# Fitting Helices to a Strand Surface on a DUF2283 Protein

A surface that mixes charged and oily side chains poses a double problem: a binder must cover the hydrocarbon while compensating polar groups for the water they lose. The target here, a bacterial DUF2283 domain-containing protein, offered such a surface across its strands and adjoining loops.

Target sequence: MRLLYDEHGDVLDVFFTEHESEVAKAGYELRKGIVLYLTAKMLPAQLTLVNYHRLTQLPAIHFDELAAHSGQIRKKLLRVVSTPPLSAILRIDPKTNYGHIMSPALLDVCVA

Starting binder, a helical miniprotein of 64 residues: MSPAEQRKEAVEKMYRQVIESGDKNMARHFKYYLEHFISGYRDAESDDGKALYALFKELLAKAN

Structure prediction before any mutation:
């Protein structure tokens, strides 16, 4: 995966290069400012985090938009966020829908 | 590729995906994304930053 951080906006974009030939067909907001972009086959294409540094400073984040999903869509979203590559970036408790963003130090290694 | 060129490429790719998908949720998220960047780039002094600011405003106008 490739990371693109923008200091002007405090926006982190994560690109999942193994799916570059596929176009994102849907965006699923997990909470305000955190959007998971998926292909038609529900494979991760991109993750965008607006206000990234603010999000990493929170002791817990409520993924309220993810919590509002049910049925097959929710099952698929939970599978995507709980497995690599997304599990390296997000840790979400499926019972409470609370979680956190992984350490900035790990993400700094991926710049370039 | 410079950071500015990478940002331009990423934003243009997202715009194409919004248009091609016809997905209203992607369009809504893309507008929020652009508004956030416009705010952050408003005071950019470099040529690259000013060009990005203009691009974000152009794409937001097209998305409306």
């Amino acid at each position: 995966m490739r990371l693109l951080y923008d200091e002007h906006g405090d926006v982190l974009d994560v690109f999942f290069t193994e799916h570059e030939s596929e176009v994102a067909k849907a965006g699923y907001e997990l909470r305000k400012g955190i959007v998971l972009y998926l292909t038609a086959k529900m494979l991760p294409a991109q993750l965008t985090l607006v206000n990234y540094h603010r999000l990493t400073q929170l002791p817990a984040i409520h993924f309220d938009e993810l919590a509002a999903h049910s049925g097959q869509i929710r099952k698929k979203l939970l599978r995507v966020v709980s497995t690599p590559p997304l599990s390296a970036i997000l840790r979400i408790d499926p019972k409470t829908n609370y979680g956190h963003i992984m350490s900035p130090a790990l993400l700094d290694v991926c710049v370039a | 590729m410079s950071p500015a060129e990478q940002r331009k490429e990423a934003v243009e790719k997202m715009y194409r995906q919004v248009i091609e998908s016809g997905d209203k949720n992607m369009a809504r998220h893309f507008k929020y994304y652009l508004e956030h960047f416009i705010s952050g780039y408003r005071d950019a002094e470099s040529d690259d930053g000013k060009a990005l600011y203009a691009l974000f405003k152009e794409l937001l106008a097209k998305a409306n």

All structures and binding outcomes were computed, with nothing measured at the bench. Each trial edited the parent, meaning the best binder up to that point.

## Met14→Leu

The binder's Met14, in helix 1, lay against target Tyr37. Leucine was predicted to make a better binder, and this variant became the parent. It kept the same contact, perhaps settling against the ring with less loss of freedom than flexible methionine.

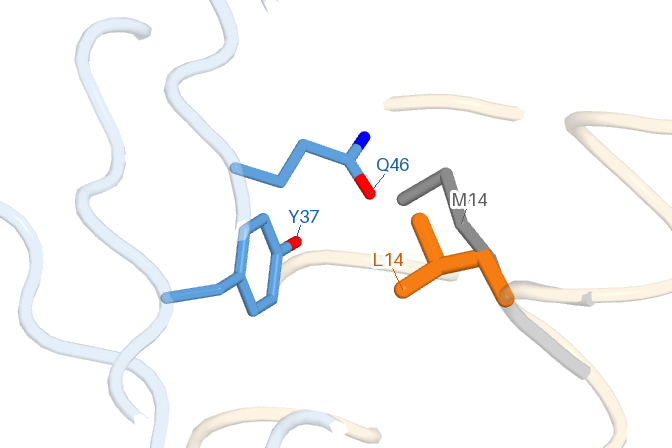
Met14→Leu near target Tyr37 and Gln46, with the old side chain gray, the new one orange and target residues blue. Dashes in these pictures mark polar contacts in a single prediction; the text goes by what most predictions agree on, which may be fewer bonds.

## Leu14→Met/Ala27→Lys

Leu14 touched target Tyr37, while Ala27, in helix 2, had no lasting partner. The pair was computed to be unfavorable for binding. Met14 still met Tyr37 and Lys27 found no partner, but binder His36 lost target Gly9 and binder Ser21 lost target Lys25. Neither edit could be blamed individually.

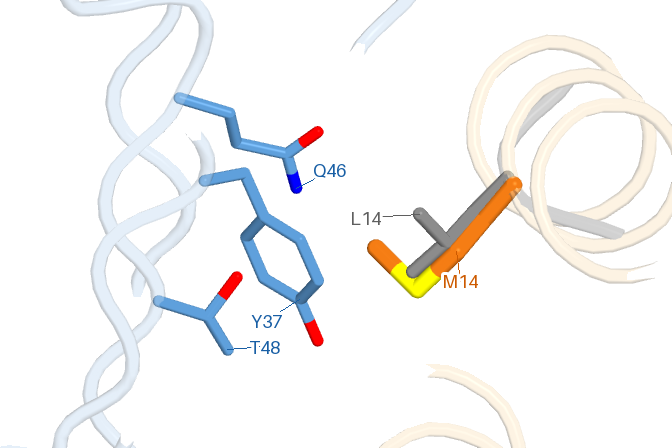
Leu14→Met near target Tyr37, Gln46 and Thr48.

## Ala10→Ile/Leu14→Ile

In helix 1, Ala10 rested on target Phe15 and Leu14 on target Tyr37. The predicted result was a large loss relative to the parent. Ile10 reached target Leu4 as well as Phe15, while Ile14 traded Tyr37 for Gln46. Two side chains branching close to the backbone may have kept the helix from seating properly.

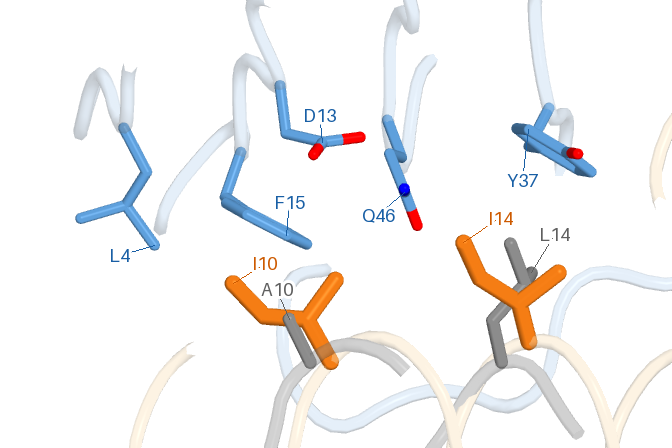
Ala10→Ile/Leu14→Ile near target Leu4, Phe15, Tyr37 and Gln46.

## Arg7→Glu/Phe37→Tyr

Arg7, in helix 1, touched target Leu4 and formed salt bridges with Asp6 and Asp13. Phe37, in helix 2, covered target Asp6, Gly9 and Val11. The modelled variant bound far less avidly. Glu7 placed a negative charge beside both aspartates, making repulsion the likely cause, although the new tyrosine also lost Gly9.

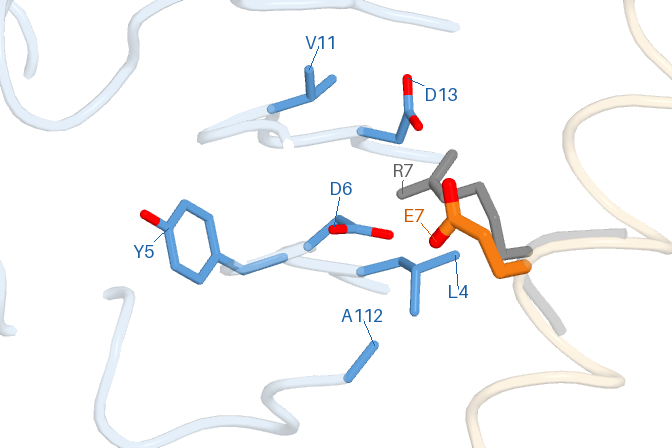
Arg7→Glu near target Leu4, Asp6 and Asp13.

## Gln6→Ile/Tyr33→Phe

Gln6, in helix 1, touched target Leu4. Tyr33, in helix 2, contacted target Val11, Asp13 and Thr48, hydrogen-bonding to the aspartate. Carrying both edits, the binder was impaired in predicted binding. Ile6 added target Cys110, and Phe33 lay against target Val35, Tyr37, Thr48 and Val50. The extra packing may not have repaid the lost hydrogen bond.

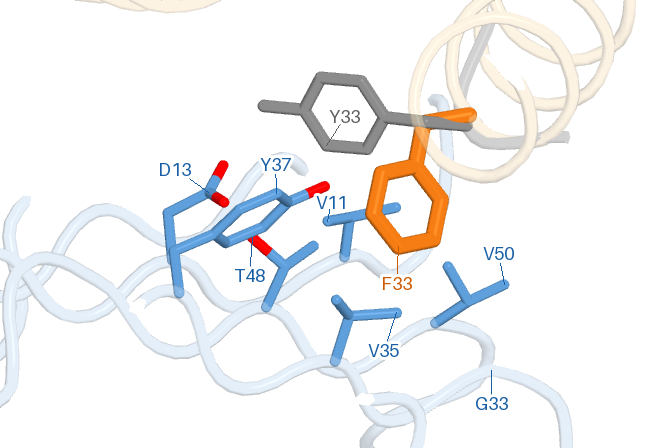
Tyr33→Phe near target Val11, Asp13, Val35 and Thr48.

## Ala27→Leu/Ala63→Leu

Neither Ala27 in helix 2 nor Ala63 in helix 3 was in regular contact with the target. The edits were predicted to leave a better binder, and both were carried forward. The leucines stayed off the interface too, so contacts did not explain the gain. An effect on the binder's own fold was one possibility.

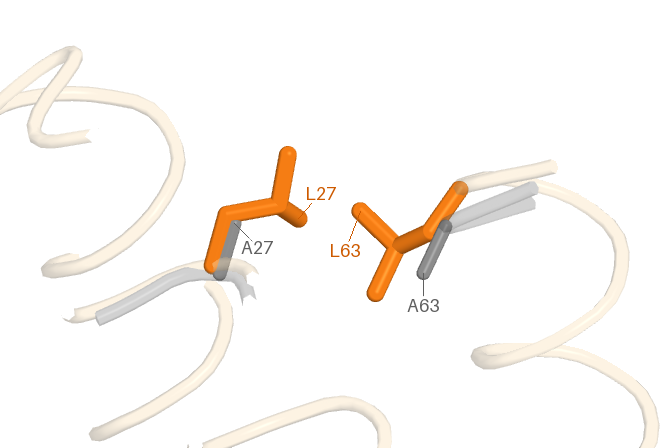
Ala27→Leu/Ala63→Leu, with no target residue near enough to draw.

## Leu14→Met/Gln17→Glu

Leu14 touched target Tyr37. Gln17, further along helix 1, lay on target Val23 and Ala24 and hydrogen-bonded to the Ala24 backbone. The pair was roughly neutral for computed binding, and the parent stood. Glu17 preserved those interactions, while Met14 moved to target Gln46. Methionine's earlier disadvantage may have been context-dependent or offset by the glutamate.

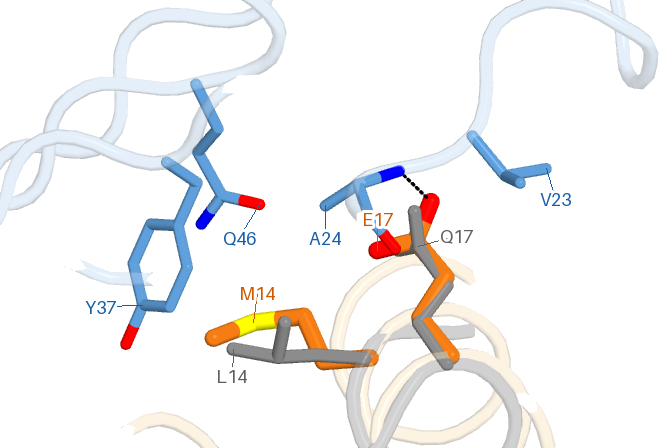
Leu14→Met/Gln17→Glu near target Val23, Ala24, Tyr37 and Gln46.

## His29→Asn

His29, in helix 2, lay across target Glu29 and Val35. The prediction for this variant was a loss relative to the parent. Asn29 retained only Val35, and binder Gln17, Ser21 and His36 each lost an interaction. The small amide probably covered the strands less well than a ring.

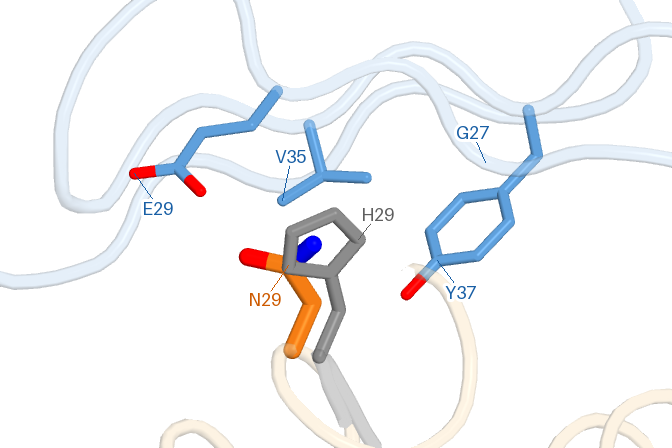
His29→Asn near target Gly27, Glu29 and Val35.

## Leu14→Tyr/Tyr32→Ile

Leu14 met target Tyr37, and Tyr32, in helix 2, rested on target Lys32 and Val50. With these edits, the binder was expected to bind far less avidly. Tyr14 touched and hydrogen-bonded to Tyr37, but Ile32 made no lasting contact, and binder His36 lost target Gly9. Shortening residue 32 plausibly loosened helix 2, though crowding by Tyr14 could not be excluded.

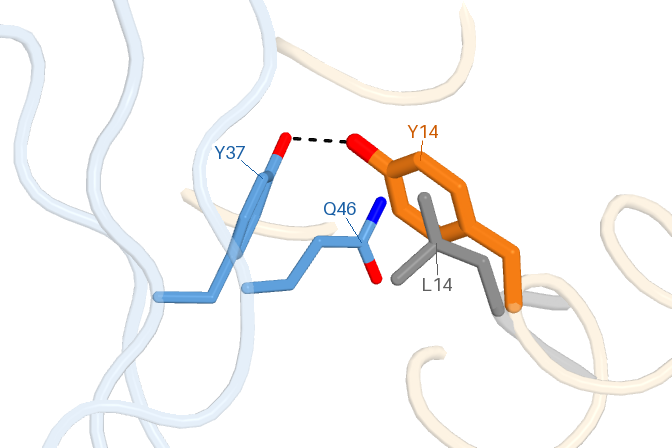
Leu14→Tyr near target Tyr37 and Gln46.

## Gln17→Leu/Ser21→Tyr

In helix 1, Gln17 touched target Val23 and Ala24, with a hydrogen bond to the Ala24 backbone, and Ser21 touched target Lys25. The variant was essentially unchanged in predicted binding and was not kept. Leu17 exchanged the hydrogen bond for packing on target Ala24, Lys25 and Tyr37, and Tyr21 only grazed Lys25. Binder Met26 lost those same three partners, suggesting that coverage had merely been redistributed.

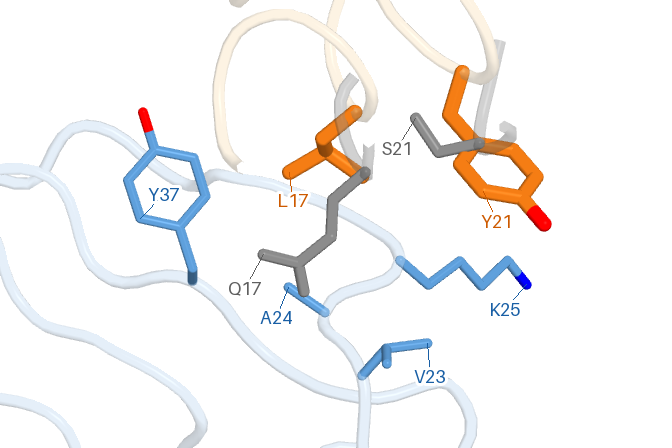
Gln17→Leu/Ser21→Tyr near target Val23, Ala24, Lys25 and Tyr37.

## His29→Asn/Phe37→Arg

His29 touched target Glu29 and Val35, while Phe37 covered target Asp6, Gly9 and Val11. Predicted binding was about level with the parent, which stayed in place. Asn29 again kept only Val35. Arg37 formed salt bridges with target Asp6 and Asp13, although binder Arg7 lost its bridge to Asp13. Since Asn29 alone had been unfavorable, Arg37 apparently compensated, probably through its charge.

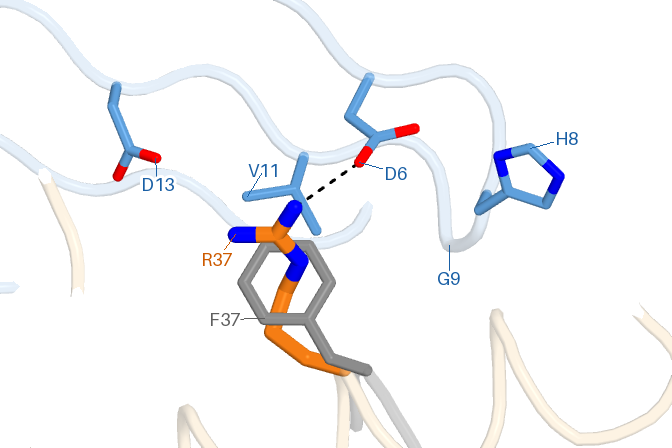
Phe37→Arg near target Asp6, Val11 and Asp13.

## His29→Tyr/Gly40→Lys

His29 lay on target Glu29 and Val35, and Gly40, later in helix 2, only brushed target His8. The pair was computed to be favorable for binding and gave the new parent. Tyr29 spread over target Gly27, Tyr28, Glu29 and Val35. Lys40 lay against target His8 and Gly9, its backbone hydrogen-bonding to His8. Either extension of the interface could have helped.

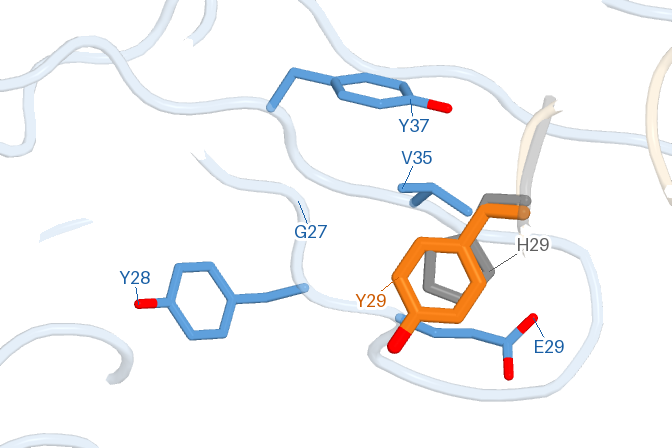
His29→Tyr near target Gly27, Tyr28, Glu29 and Val35.

## Arg7→Phe/Leu14→Asn

Arg7 bridged target Asp6 and Asp13, touched Leu4 and hydrogen-bonded to its backbone. Leu14 rested on target Tyr37. The predicted result was a large loss, with the binder's placement too uncertain for new contacts to be assigned. Removing both a complementary charge and a nonpolar contact may have left helix 1 unanchored.

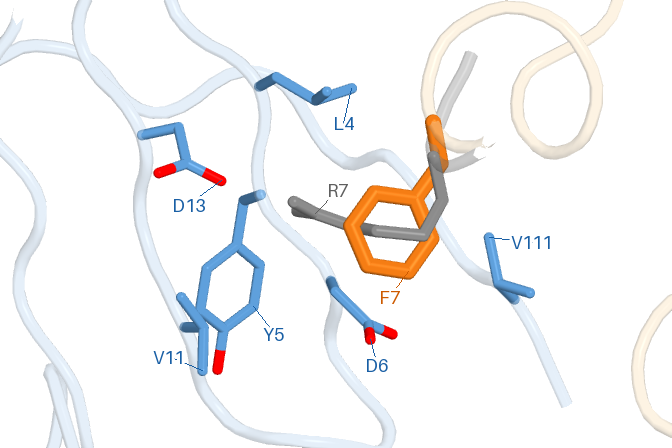
Arg7→Phe near target Leu4, Asp6 and Asp13.

## Tyr41→Leu

Tyr41, in helix 2, contacted target Asp6 and His8 and hydrogen-bonded to the aspartate. With leucine there, the modelled binder held the target far less avidly. Leu41 touched only His8. Binder Arg7 also lost its bridge to Asp6, and Lys40 its hydrogen bond to His8, suggesting that the tyrosine had organized a local polar network.

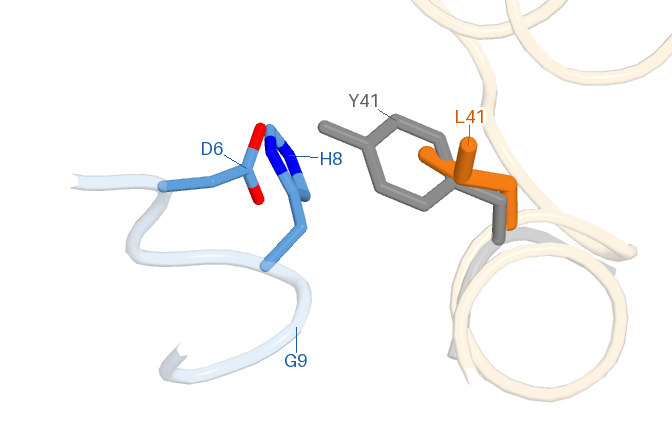
Tyr41→Leu near target Asp6, His8 and Gly9.

## Ala10→Leu/Tyr29→His

Ala10 now only skimmed target Leu4 and Phe15, while Tyr29 spanned target Gly27, Tyr28, Glu29 and Val35. Carrying both edits, the binder was severely impaired in predicted binding. Leu10 pressed on target Leu4, Asp13 and Phe15, His29 gave up Gly27 and Tyr28, and binder Leu14 lost target Tyr37. Crowding at one position may have compounded reduced coverage at the other.

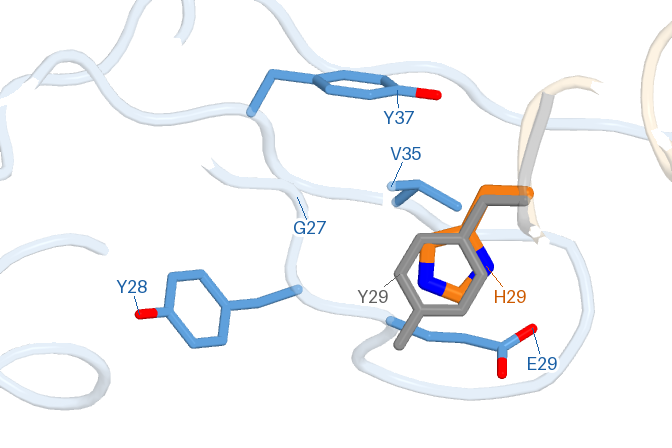
Tyr29→His near target Gly27, Tyr28, Glu29 and Val35.

## Ala10→Leu

Here only Ala10, with its light touch on target Leu4 and Phe15, was replaced. The edit was predicted to leave a poorer binder than the parent. Leu10 again met target Leu4, Asp13 and Phe15, perhaps crowding the helix or shielding the aspartate from water. The loss was milder than with His29 alongside, which supported a contribution from Tyr29.

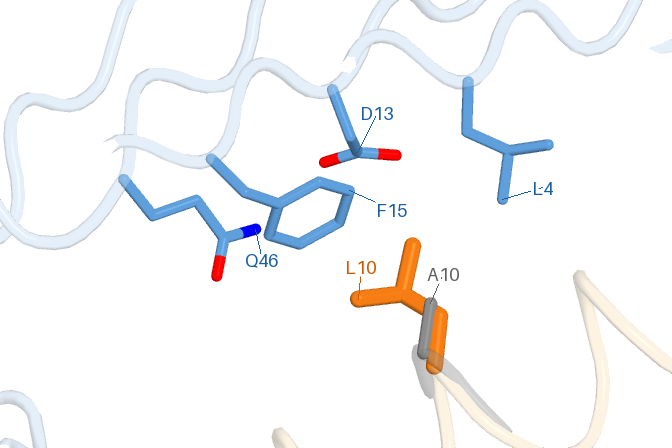
Ala10→Leu near target Leu4, Asp13 and Phe15.

## Met26→Tyr/Tyr41→Trp

Met26, in helix 2, nestled among target Ala24, Lys25, Ala26 and Tyr37. Tyr41 touched target His8 and hydrogen-bonded to Asp6. The pair was strongly unfavorable for computed binding. Tyr26 retained only Tyr37, and Trp41 touched Asp6 and His8 without the hydrogen bond. Either larger side chain may have fitted poorly.

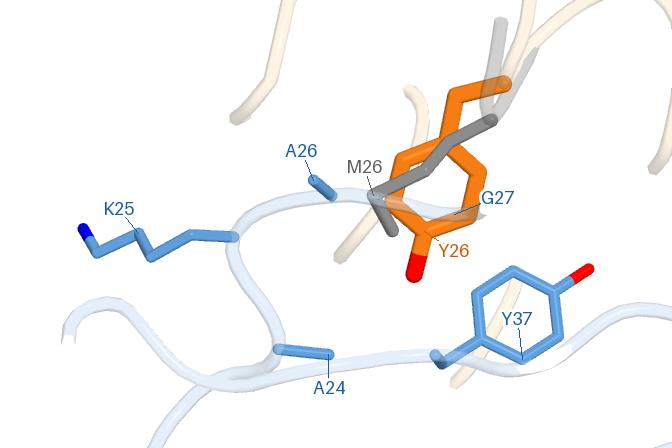
Met26→Tyr near target Ala24, Lys25, Ala26 and Tyr37.

## Met26→Asn/Tyr33→Phe

Met26 contacted target Ala24, Lys25, Ala26 and Tyr37, while Tyr33 touched target Thr48 and hydrogen-bonded to Asp13. The prediction was a loss relative to the parent. Asn26 exchanged its packing for a hydrogen bond to the backbone of target Gly27, and Phe33 kept only Thr48. The new bond seemingly could not replace both the nonpolar coverage and the bond to Asp13.

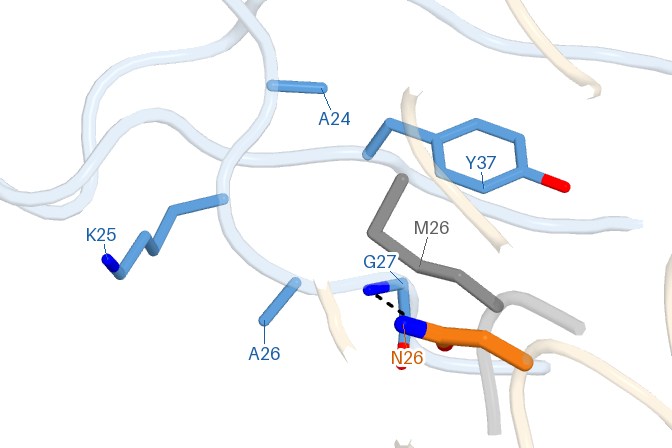
Met26→Asn near target Ala24, Ala26, Gly27 and Tyr37.

## What the target asked of a binder

The best design carried Met14→Leu/Ala27→Leu/His29→Tyr/Gly40→Lys/Ala63→Leu. Its interface was modelled with confidence, and its predicted binding far exceeded that of the starting binder.

Final sequence: MSPAEQRKEAVEKLYRQVIESGDKNMLRYFKYYLEHFISKYRDAESDDGKALYALFKELLAKLN

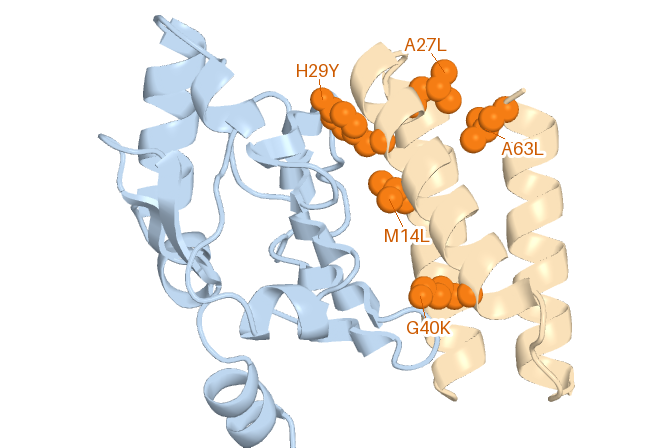
The final complex, with the target pale blue, the binder pale orange and side chains that differ from the start as orange spheres.

The predictions favored meeting target Asp6 and Asp13 with positive charge and hydrogen-bond donors, supplied by binder Arg7, Tyr33 and Tyr41. Of these, only Tyr41 was tested alone. Binder position 37 accommodated phenylalanine or, alongside Asn29, arginine.

Around that polar center, they favored a small residue at binder position 10, leucine at 14 against target Tyr37, flexible methionine at 26, and broad tyrosine rings at 29 and 32. Lys40 beside target His8 and the two leucines away from the interface belonged to improved designs, but their individual worth remained unresolved. Positions 17 and 21 appeared more tolerant.

The changes to avoid, on these predictions, were negative charge near the aspartates, removal of the hydroxyls that bonded to them, bulk at position 10, and smaller side chains at 29.